Student: The target is a bacterial transcription regulator with an AsnC/Lrp ligand-binding domain: MATLPDKKQDFQWGVWVWIKWKPGAPEGAWNHWKSLSEVKQAWSTSGQWDCALWVDVQDPEAVEQFVWKEIRSNSWVEKTDTNWAKKWW

The starting binder is a nanobody: QVQLQESGGGLVQAGGSLRLSCAASGSISSFFAVDWDRQAPGKQRELVATISGSGFTAYADSVKGRFTISRDNAKNTVYLQMNSLKPEDTAVYYCNAKEPRSSTSEKDYWGQGTQVTVSS

Predicted structure:
């Protein structure tokens, strides 16, 4: 069972990173992201974004570095958006 | 300020190999990604291969298994090893280096291109 973060209590803030691929992105372009311990979930999505990652990084400066170094460094990534989020229940 | 110069192109028979080089006038360690793109006559430019600052690589499906991108930080050079070349690989190949400009944007540097021609 997961430890509740607050007491760290029930839920910590986390980060969604939304990703749009360039046209022609190759099959498996996301494979590197599977090996990153910070990436806890990855989802295909509909709408204006192609996928979303749930990223467990708590420091805002570290989130920015992570997105640049590990996500945007894949040149098939056209754009990203970073959203802090906290689970209600 | 940063300049990129491609070299290593030329004419080669189908099935042959070429190695392209992209030499930078500054340190390539400051770029978070370096790419090879290509543009054939009458076609749109396409991303062929990318290498990140941490060394991760990705390839377009059309070249996967035949092309290998690599970098040598000491020589400030990125390479594209092209094996099993096909006439369809005929294009001008461009090097593109990406440098952070702000927290949300980057600056692209482009070389002049090198011609690769693969004859049947």

Where do they meet?

Tutor: The site spans the target's helical residues Ala29, His32, Glu64, Trp68, Lys69, Glu70, Arg72 and Ser73, and its loop residues Lys22, Pro26, Glu27, Asn74, Ser75 and Trp76. All structures and binding effects here are computed, not measured. Numbering is sequential along each chain, with no antibody scheme. Each variant edits the nanobody and is compared with the parent, the best design so far.

Student: In CDR3, Lys98 lies near the target's like-charged Lys22, and Ser103 touches its Glu64. What does Lys98→Phe/Ser103→Val do?

Tutor: Predicted binding is greatly reduced, with no reliable pose. Any relief from charge repulsion seems outweighed by losing polar side chains, though either edit could be responsible.

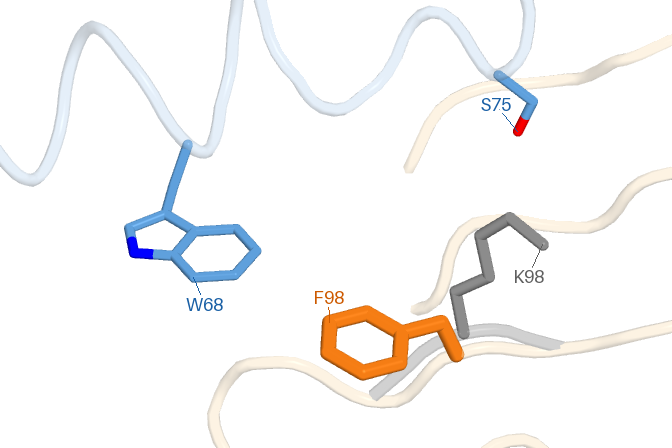
Lys98→Phe is overlaid on the parent's pose near target Trp68 and Ser75, with the old side chain gray, the new orange and the target blue. In every panel, a dashed line is a polar contact in that particular model; some don't hold up in repeat predictions, and the text doesn't count them.

Student: Ala58 in CDR2 rests against target Trp76. What about Ala58→Lys/Lys98→Asn?

Tutor: The pair is predicted to impair binding severely, leaving the pose uncertain. A charge may suit Trp76's nonpolar surroundings poorly, or Lys98 may be missed.

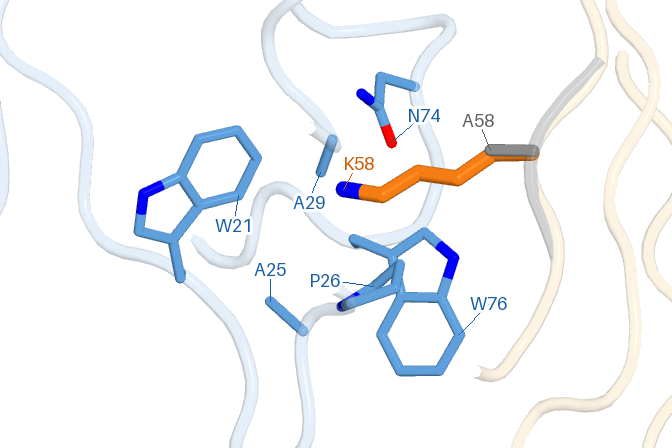
Ala58→Lys is overlaid on the parent's pose near target Pro26, Ala29 and Trp76.

Student: Phe56 touches target His32, and Thr104's backbone hydrogen-bonds to target Arg72. And Phe56→Tyr/Thr104→Arg?

Tutor: Predicted binding is sharply reduced. No dependable pose emerges, but the new arginine might repel Arg72, or the hydroxyl might fit badly.

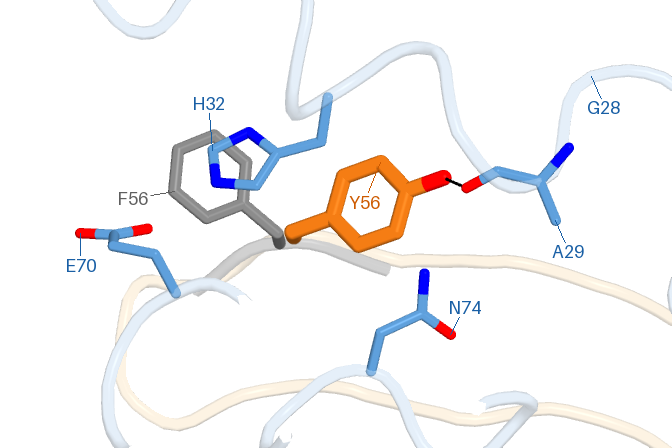
Phe56→Tyr is shown with target Ala29, His32 and Asn74.

Student: Glu106 lies against target Trp68 and forms a salt bridge with Arg72. Suppose it changes along with Ser103, in Ser103→Pro/Glu106→Gly?

Tutor: That is predicted to impair binding heavily, and the placement becomes unreliable. Glycine gives up those side-chain contacts, and both edits could reshape CDR3.

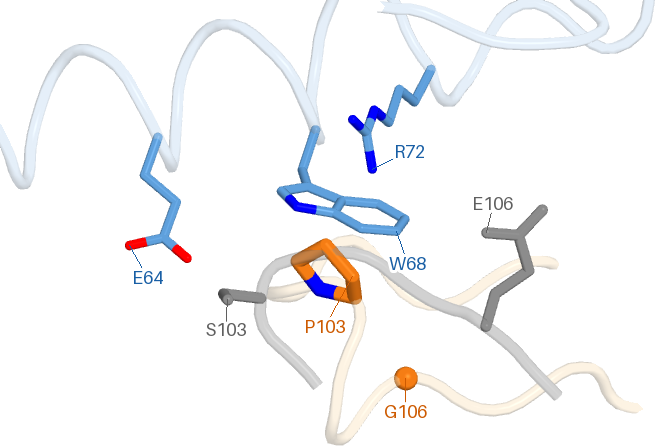
Ser103→Pro/Glu106→Gly is shown with target Glu64, Trp68 and Arg72.

Student: Asp35 hydrogen-bonds to target Ser75, while Ser54 grazes Lys69 and Glu70. How does Asp35→Ile/Ser54→Asn fare?

Tutor: Predicted binding is much reduced, without a trustworthy pose. Isoleucine's side chain cannot hydrogen-bond, making it the likelier cause.

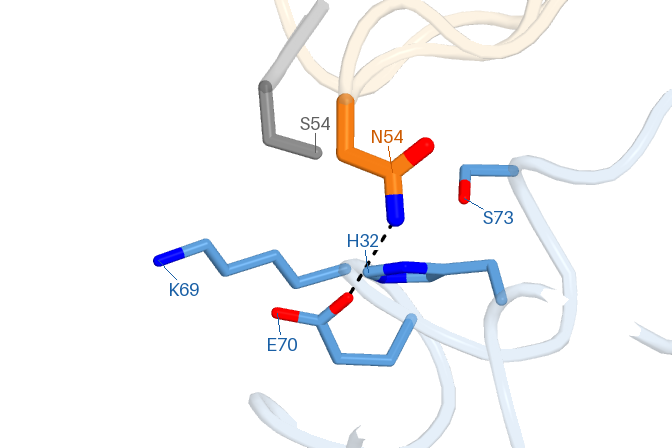
Ser54→Asn is shown with target Lys69, Glu70 and Ser73.

Student: With Ser54 at that same edge and Ala58 against target Trp76, what about Ser54→Thr/Ala58→Leu?

Tutor: This is predicted to improve binding, and it becomes the parent. Thr54 remains peripheral, while Leu58 reaches target Ala29 as well as Trp76. Fuller hydrophobic packing probably helps, though the edits are not separated.

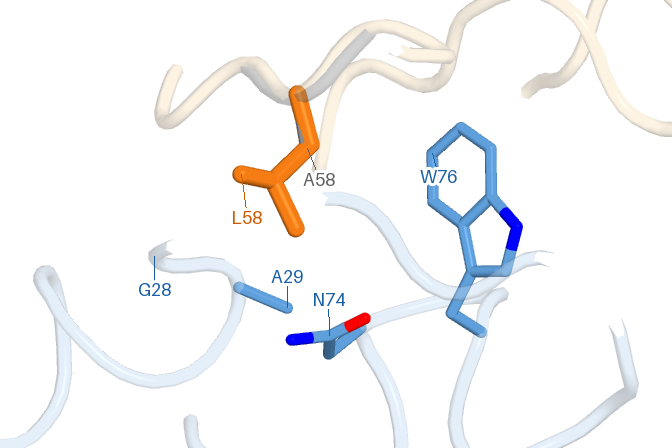
Ala58→Leu is shown with target Ala29, Asn74 and Trp76.

Student: Now Phe56 touches target His32 and Asn74, and Leu58 touches Ala29 and Trp76. What follows from Phe56→Ala/Leu58→Tyr?

Tutor: Predicted binding is drastically reduced, and the pose is unresolved. Alanine may leave a gap at His32, while tyrosine may crowd the space leucine fills.

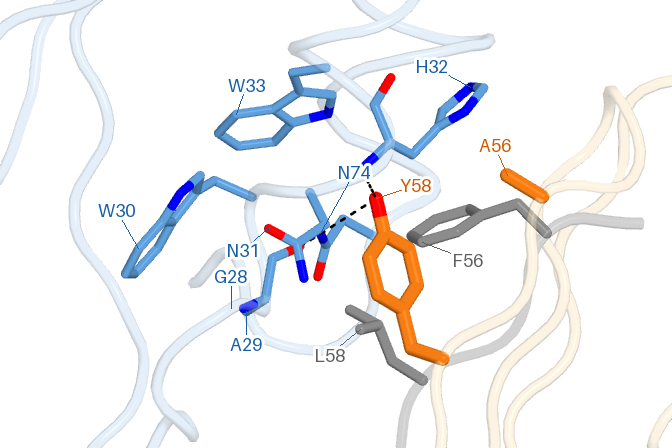
Phe56→Ala/Leu58→Tyr is shown with target Ala29, His32 and Asn74.

Student: Take Asp35→Glu/Thr104→Val, where the old residues bond to target Ser75 and Arg72 respectively.

Tutor: It is predicted to impair binding. Both hydrogen bonds survive, and Glu35 also presses against Ser75, so the contacts do not explain the loss.

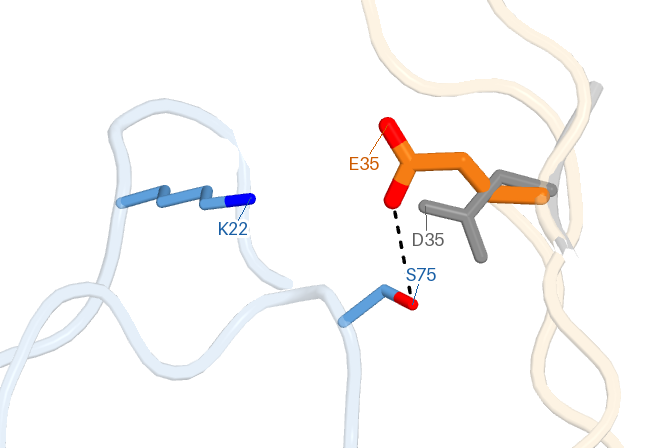
Asp35→Glu is shown with target Lys22 and Ser75.

Student: Ser105 only brushes target Trp68, and Leu58 still spans Ala29 and Trp76. What of Leu58→Ala/Ser105→Gly?

Tutor: Predicted binding is reduced. Ala58 keeps Trp76 but loses Ala29, and Gly105 makes no lasting contact. That supports a role for leucine's reach, although glycine could also loosen CDR3.

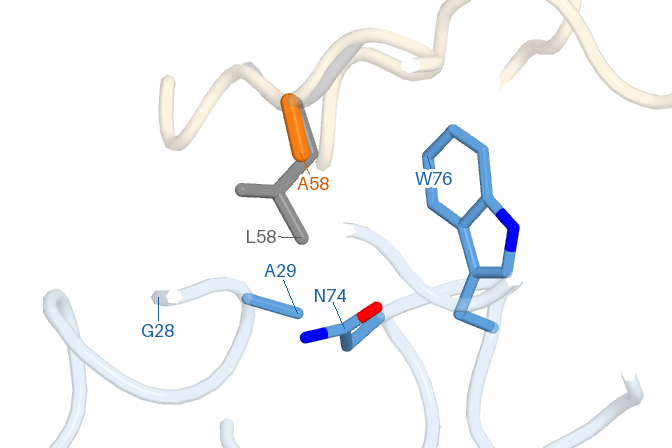
Leu58→Ala is shown with target Ala29, Asn74 and Trp76.

Student: Phe32 in CDR1 lies against target Trp68 and Ser73, and Ser102 skims Trp68. How about Phe32→Ser/Ser102→Trp?

Tutor: These edits are predicted to impair binding greatly. Ser32 retains only Ser73, while Trp102 meets target Glu64 and Gln65. The new contacts apparently cannot replace an aromatic ring against Trp68.

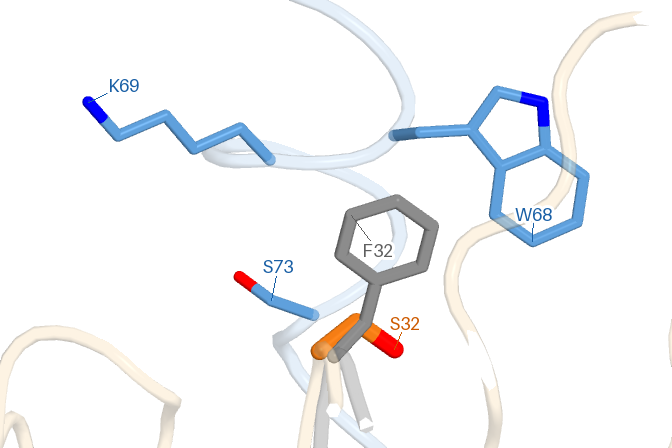
Phe32→Ser is shown with target Trp68, Lys69 and Ser73.

Student: Neither Lys107 nor Asp108 consistently touches the target. What happens with Lys107→Arg/Asp108→Gln?

Tutor: Predicted binding is improved, so both edits carry forward. Neither new residue makes steady contact, but the binder's Lys98 gains a hydrogen bond to target Ser75. Removing a nearby negative charge might free that lysine, an indirect effect.

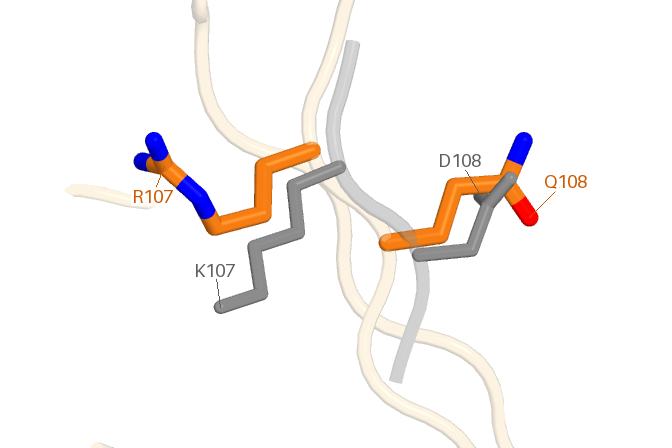
Lys107→Arg/Asp108→Gln is shown, with no target residue close enough to draw.

Student: Ala33 touches target Ser73, and Pro100 touches Trp68. And Ala33→Thr/Pro100→Val?

Tutor: Predicted binding is essentially unchanged, and the parent stays. Thr33 adds a hydrogen bond to Ser73's backbone and Val100 keeps Trp68, but the binder's Thr104 loses its bond to Arg72. The changes may cancel.

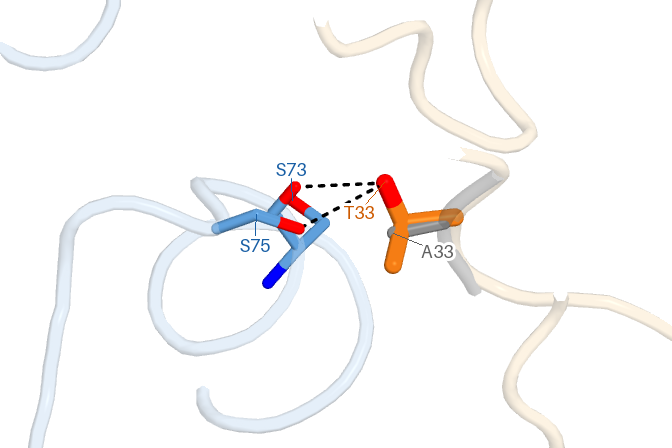
Ala33→Thr is shown with target Ser73 and Ser75.

Student: Asp35 bonds to target Ser75, and Phe56 now contacts His32, Ser73 and Asn74. What does Asp35→Thr/Phe56→Leu give?

Tutor: It is predicted to impair binding. Thr35 hardly reaches Ser75, and Leu56 keeps only His32. The binder's Lys98 loses its Ser75 bond, and Leu58 trades Pro26 and Ala29 for Asn74. The smaller side chains seem to unsettle their neighbors too.

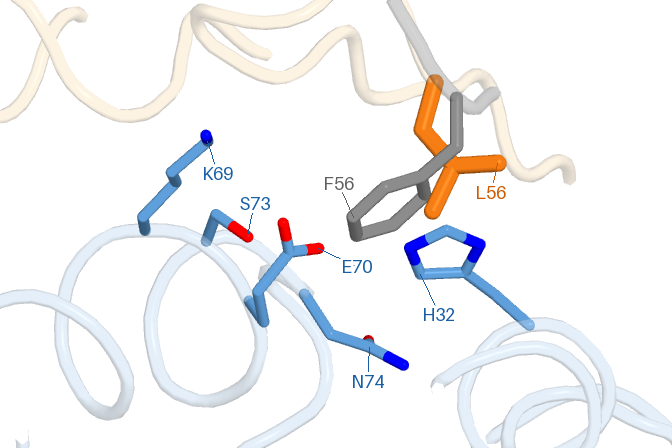
Phe56→Leu is shown with target His32, Ser73 and Asn74.

Student: Phe32 covers target Trp68, Arg72 and Ser73, with Ser102 at Trp68's edge. What about Phe32→Gln/Ser102→Met?

Tutor: Predicted binding is reduced. Gln32 bonds to Trp68's backbone and retains Arg72 and Ser73, while Met102 meets Glu64. However, the binder's Ala33, Pro100 and Thr104 lose their contacts with Ser73, Trp68 and Arg72 respectively. The ring may help seat both loops.

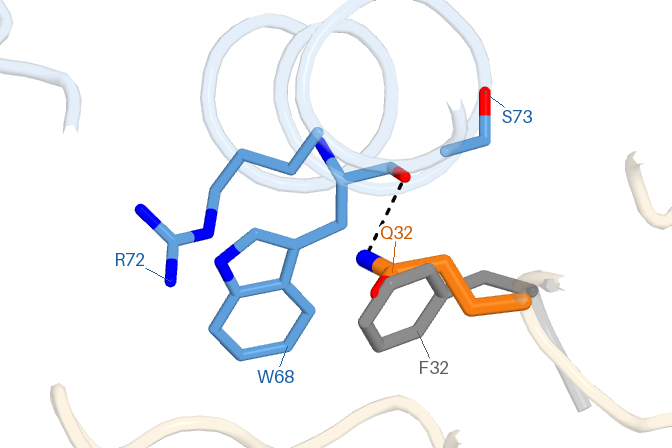
Phe32→Gln is shown with target Trp68, Arg72 and Ser73.

Student: Tyr59 lightly touches target Pro26 and Trp76, and Pro100 rests on Trp68. How does Tyr59→Leu/Pro100→Phe compare?

Tutor: Predicted binding is about the same, so neither edit is kept. Leu59 remains marginal, Phe100 touches both Glu64 and Trp68, and the binder's Thr104 loses its Arg72 bond. Extra bulk seems to offer little here.

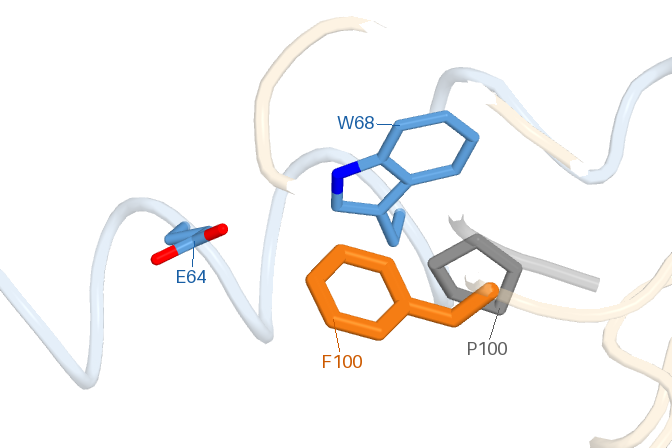
Pro100→Phe is shown with target Glu64 and Trp68.

Student: Asp35 and Thr50 both hydrogen-bond to target Ser75, and Thr50 also nestles against it and Trp76. What about Asp35→Gly/Thr50→Leu?

Tutor: The variant is predicted to impair binding severely, with no convincing pose. Neither new side chain can bond to Ser75, which probably strips that polar anchor of key partners.

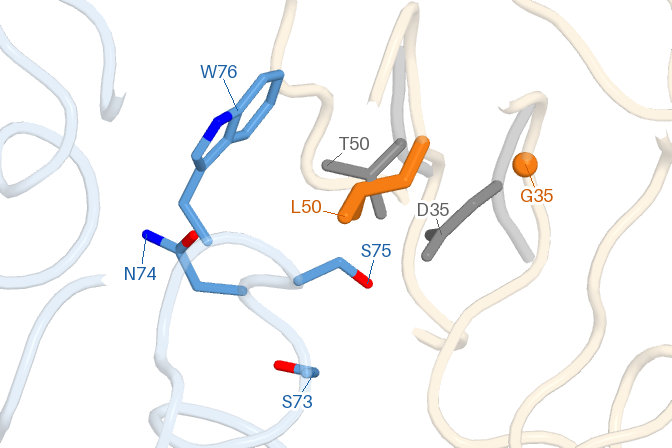
Asp35→Gly/Thr50→Leu is overlaid on the parent's pose near target Asn74, Ser75 and Trp76.

Student: Ser52 just grazes target Ser73, which Phe32 covers along with Trp68 and Arg72. And Phe32→Ala/Ser52→Ile?

Tutor: Predicted binding is far weaker, and the pose is undetermined. Losing the ring fits the earlier pattern, though isoleucine could also crowd Ser73.

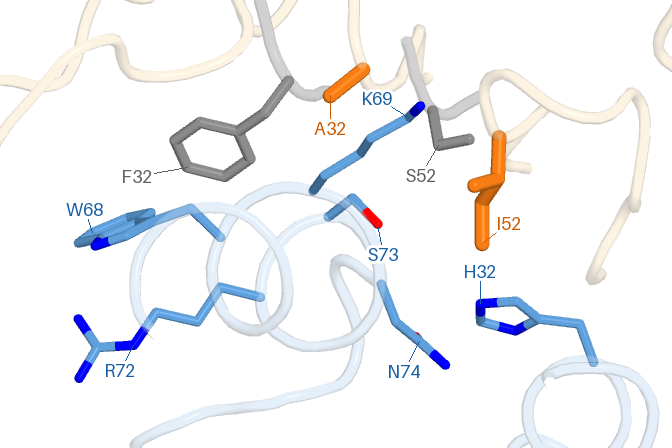
Phe32→Ala/Ser52→Ile is shown with target Trp68, Arg72 and Ser73.

Student: With Tyr59 skirting target Pro26 and Trp76, and Pro100 against Trp68, what does Tyr59→Phe/Pro100→Gln do?

Tutor: It is predicted to improve binding and becomes the parent. Phe59 stays marginal, while Gln100 keeps Trp68 and hydrogen-bonds to Glu64. The binder's Ser103 gains a backbone bond to Trp68 as Thr104 loses its bond to Arg72. Glutamine's amide plausibly suits Glu64, which the side chains of valine and phenylalanine cannot hydrogen-bond to, though Phe59 may contribute.

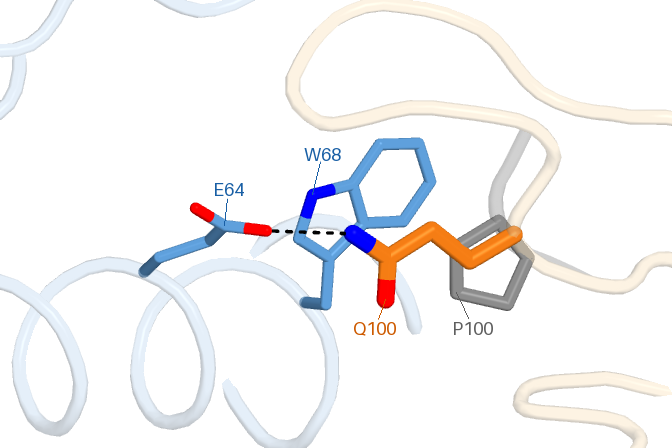
Pro100→Gln is shown with target Glu64 and Trp68.

Student: Which design is best overall?

Tutor: That one, carrying Ser54→Thr/Ala58→Leu/Tyr59→Phe/Pro100→Gln/Lys107→Arg/Asp108→Gln. Its interface is confidently modelled, and predicted binding is greatly improved over the start. Its sequence is: QVQLQESGGGLVQAGGSLRLSCAASGSISSFFAVDWDRQAPGKQRELVATISGTGFTLFADSVKGRFTISRDNAKNTVYLQMNSLKPEDTAVYYCNAKEQRSSTSERQYWGQGTQVTVSS

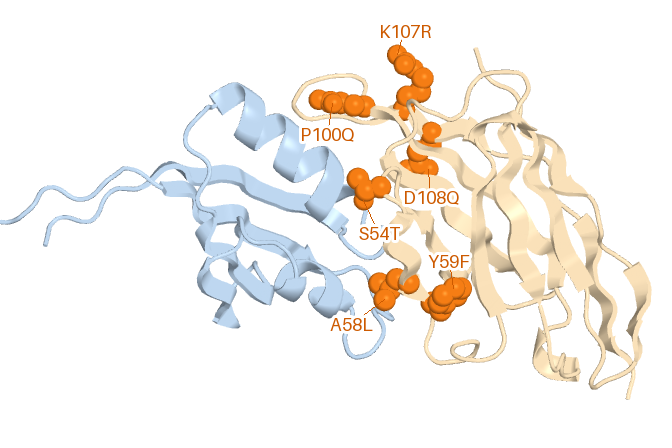
The final complex shows the target in pale blue, the binder in pale orange and the changed side chains as orange spheres.

Student: So what does this target want from a binder?

Tutor: The predictions favor polar partners around target Ser75: the binder's Asp35, Thr50 and Lys98, the last despite nearby Lys22. They favor phenylalanine at binder position 32, against Trp68, Arg72 and Ser73, and at 56, against His32 and Asn74. Leucine at 58 suits the nonpolar patch of target Pro26, Ala29 and Trp76, while the framework's Leu47 and Ala60 flank Trp76 and its Asp61 and Lys64 bond to Glu27's backbone.

In CDR3, they favor a hydrogen-bond donor at 100 facing target Glu64, with Ser103 and Glu106 beside Trp68. The bond from Thr104 to Arg72 appears dispensable, and Arg107/Gln108 may help indirectly.

Since the edits come in pairs, these individual preferences are inferences. With that caution, the predictions argue against shrinking either phenylalanine, removing Ser75's partners, placing a charged or aromatic side chain at 58, or trading established packing for new contacts at the rim.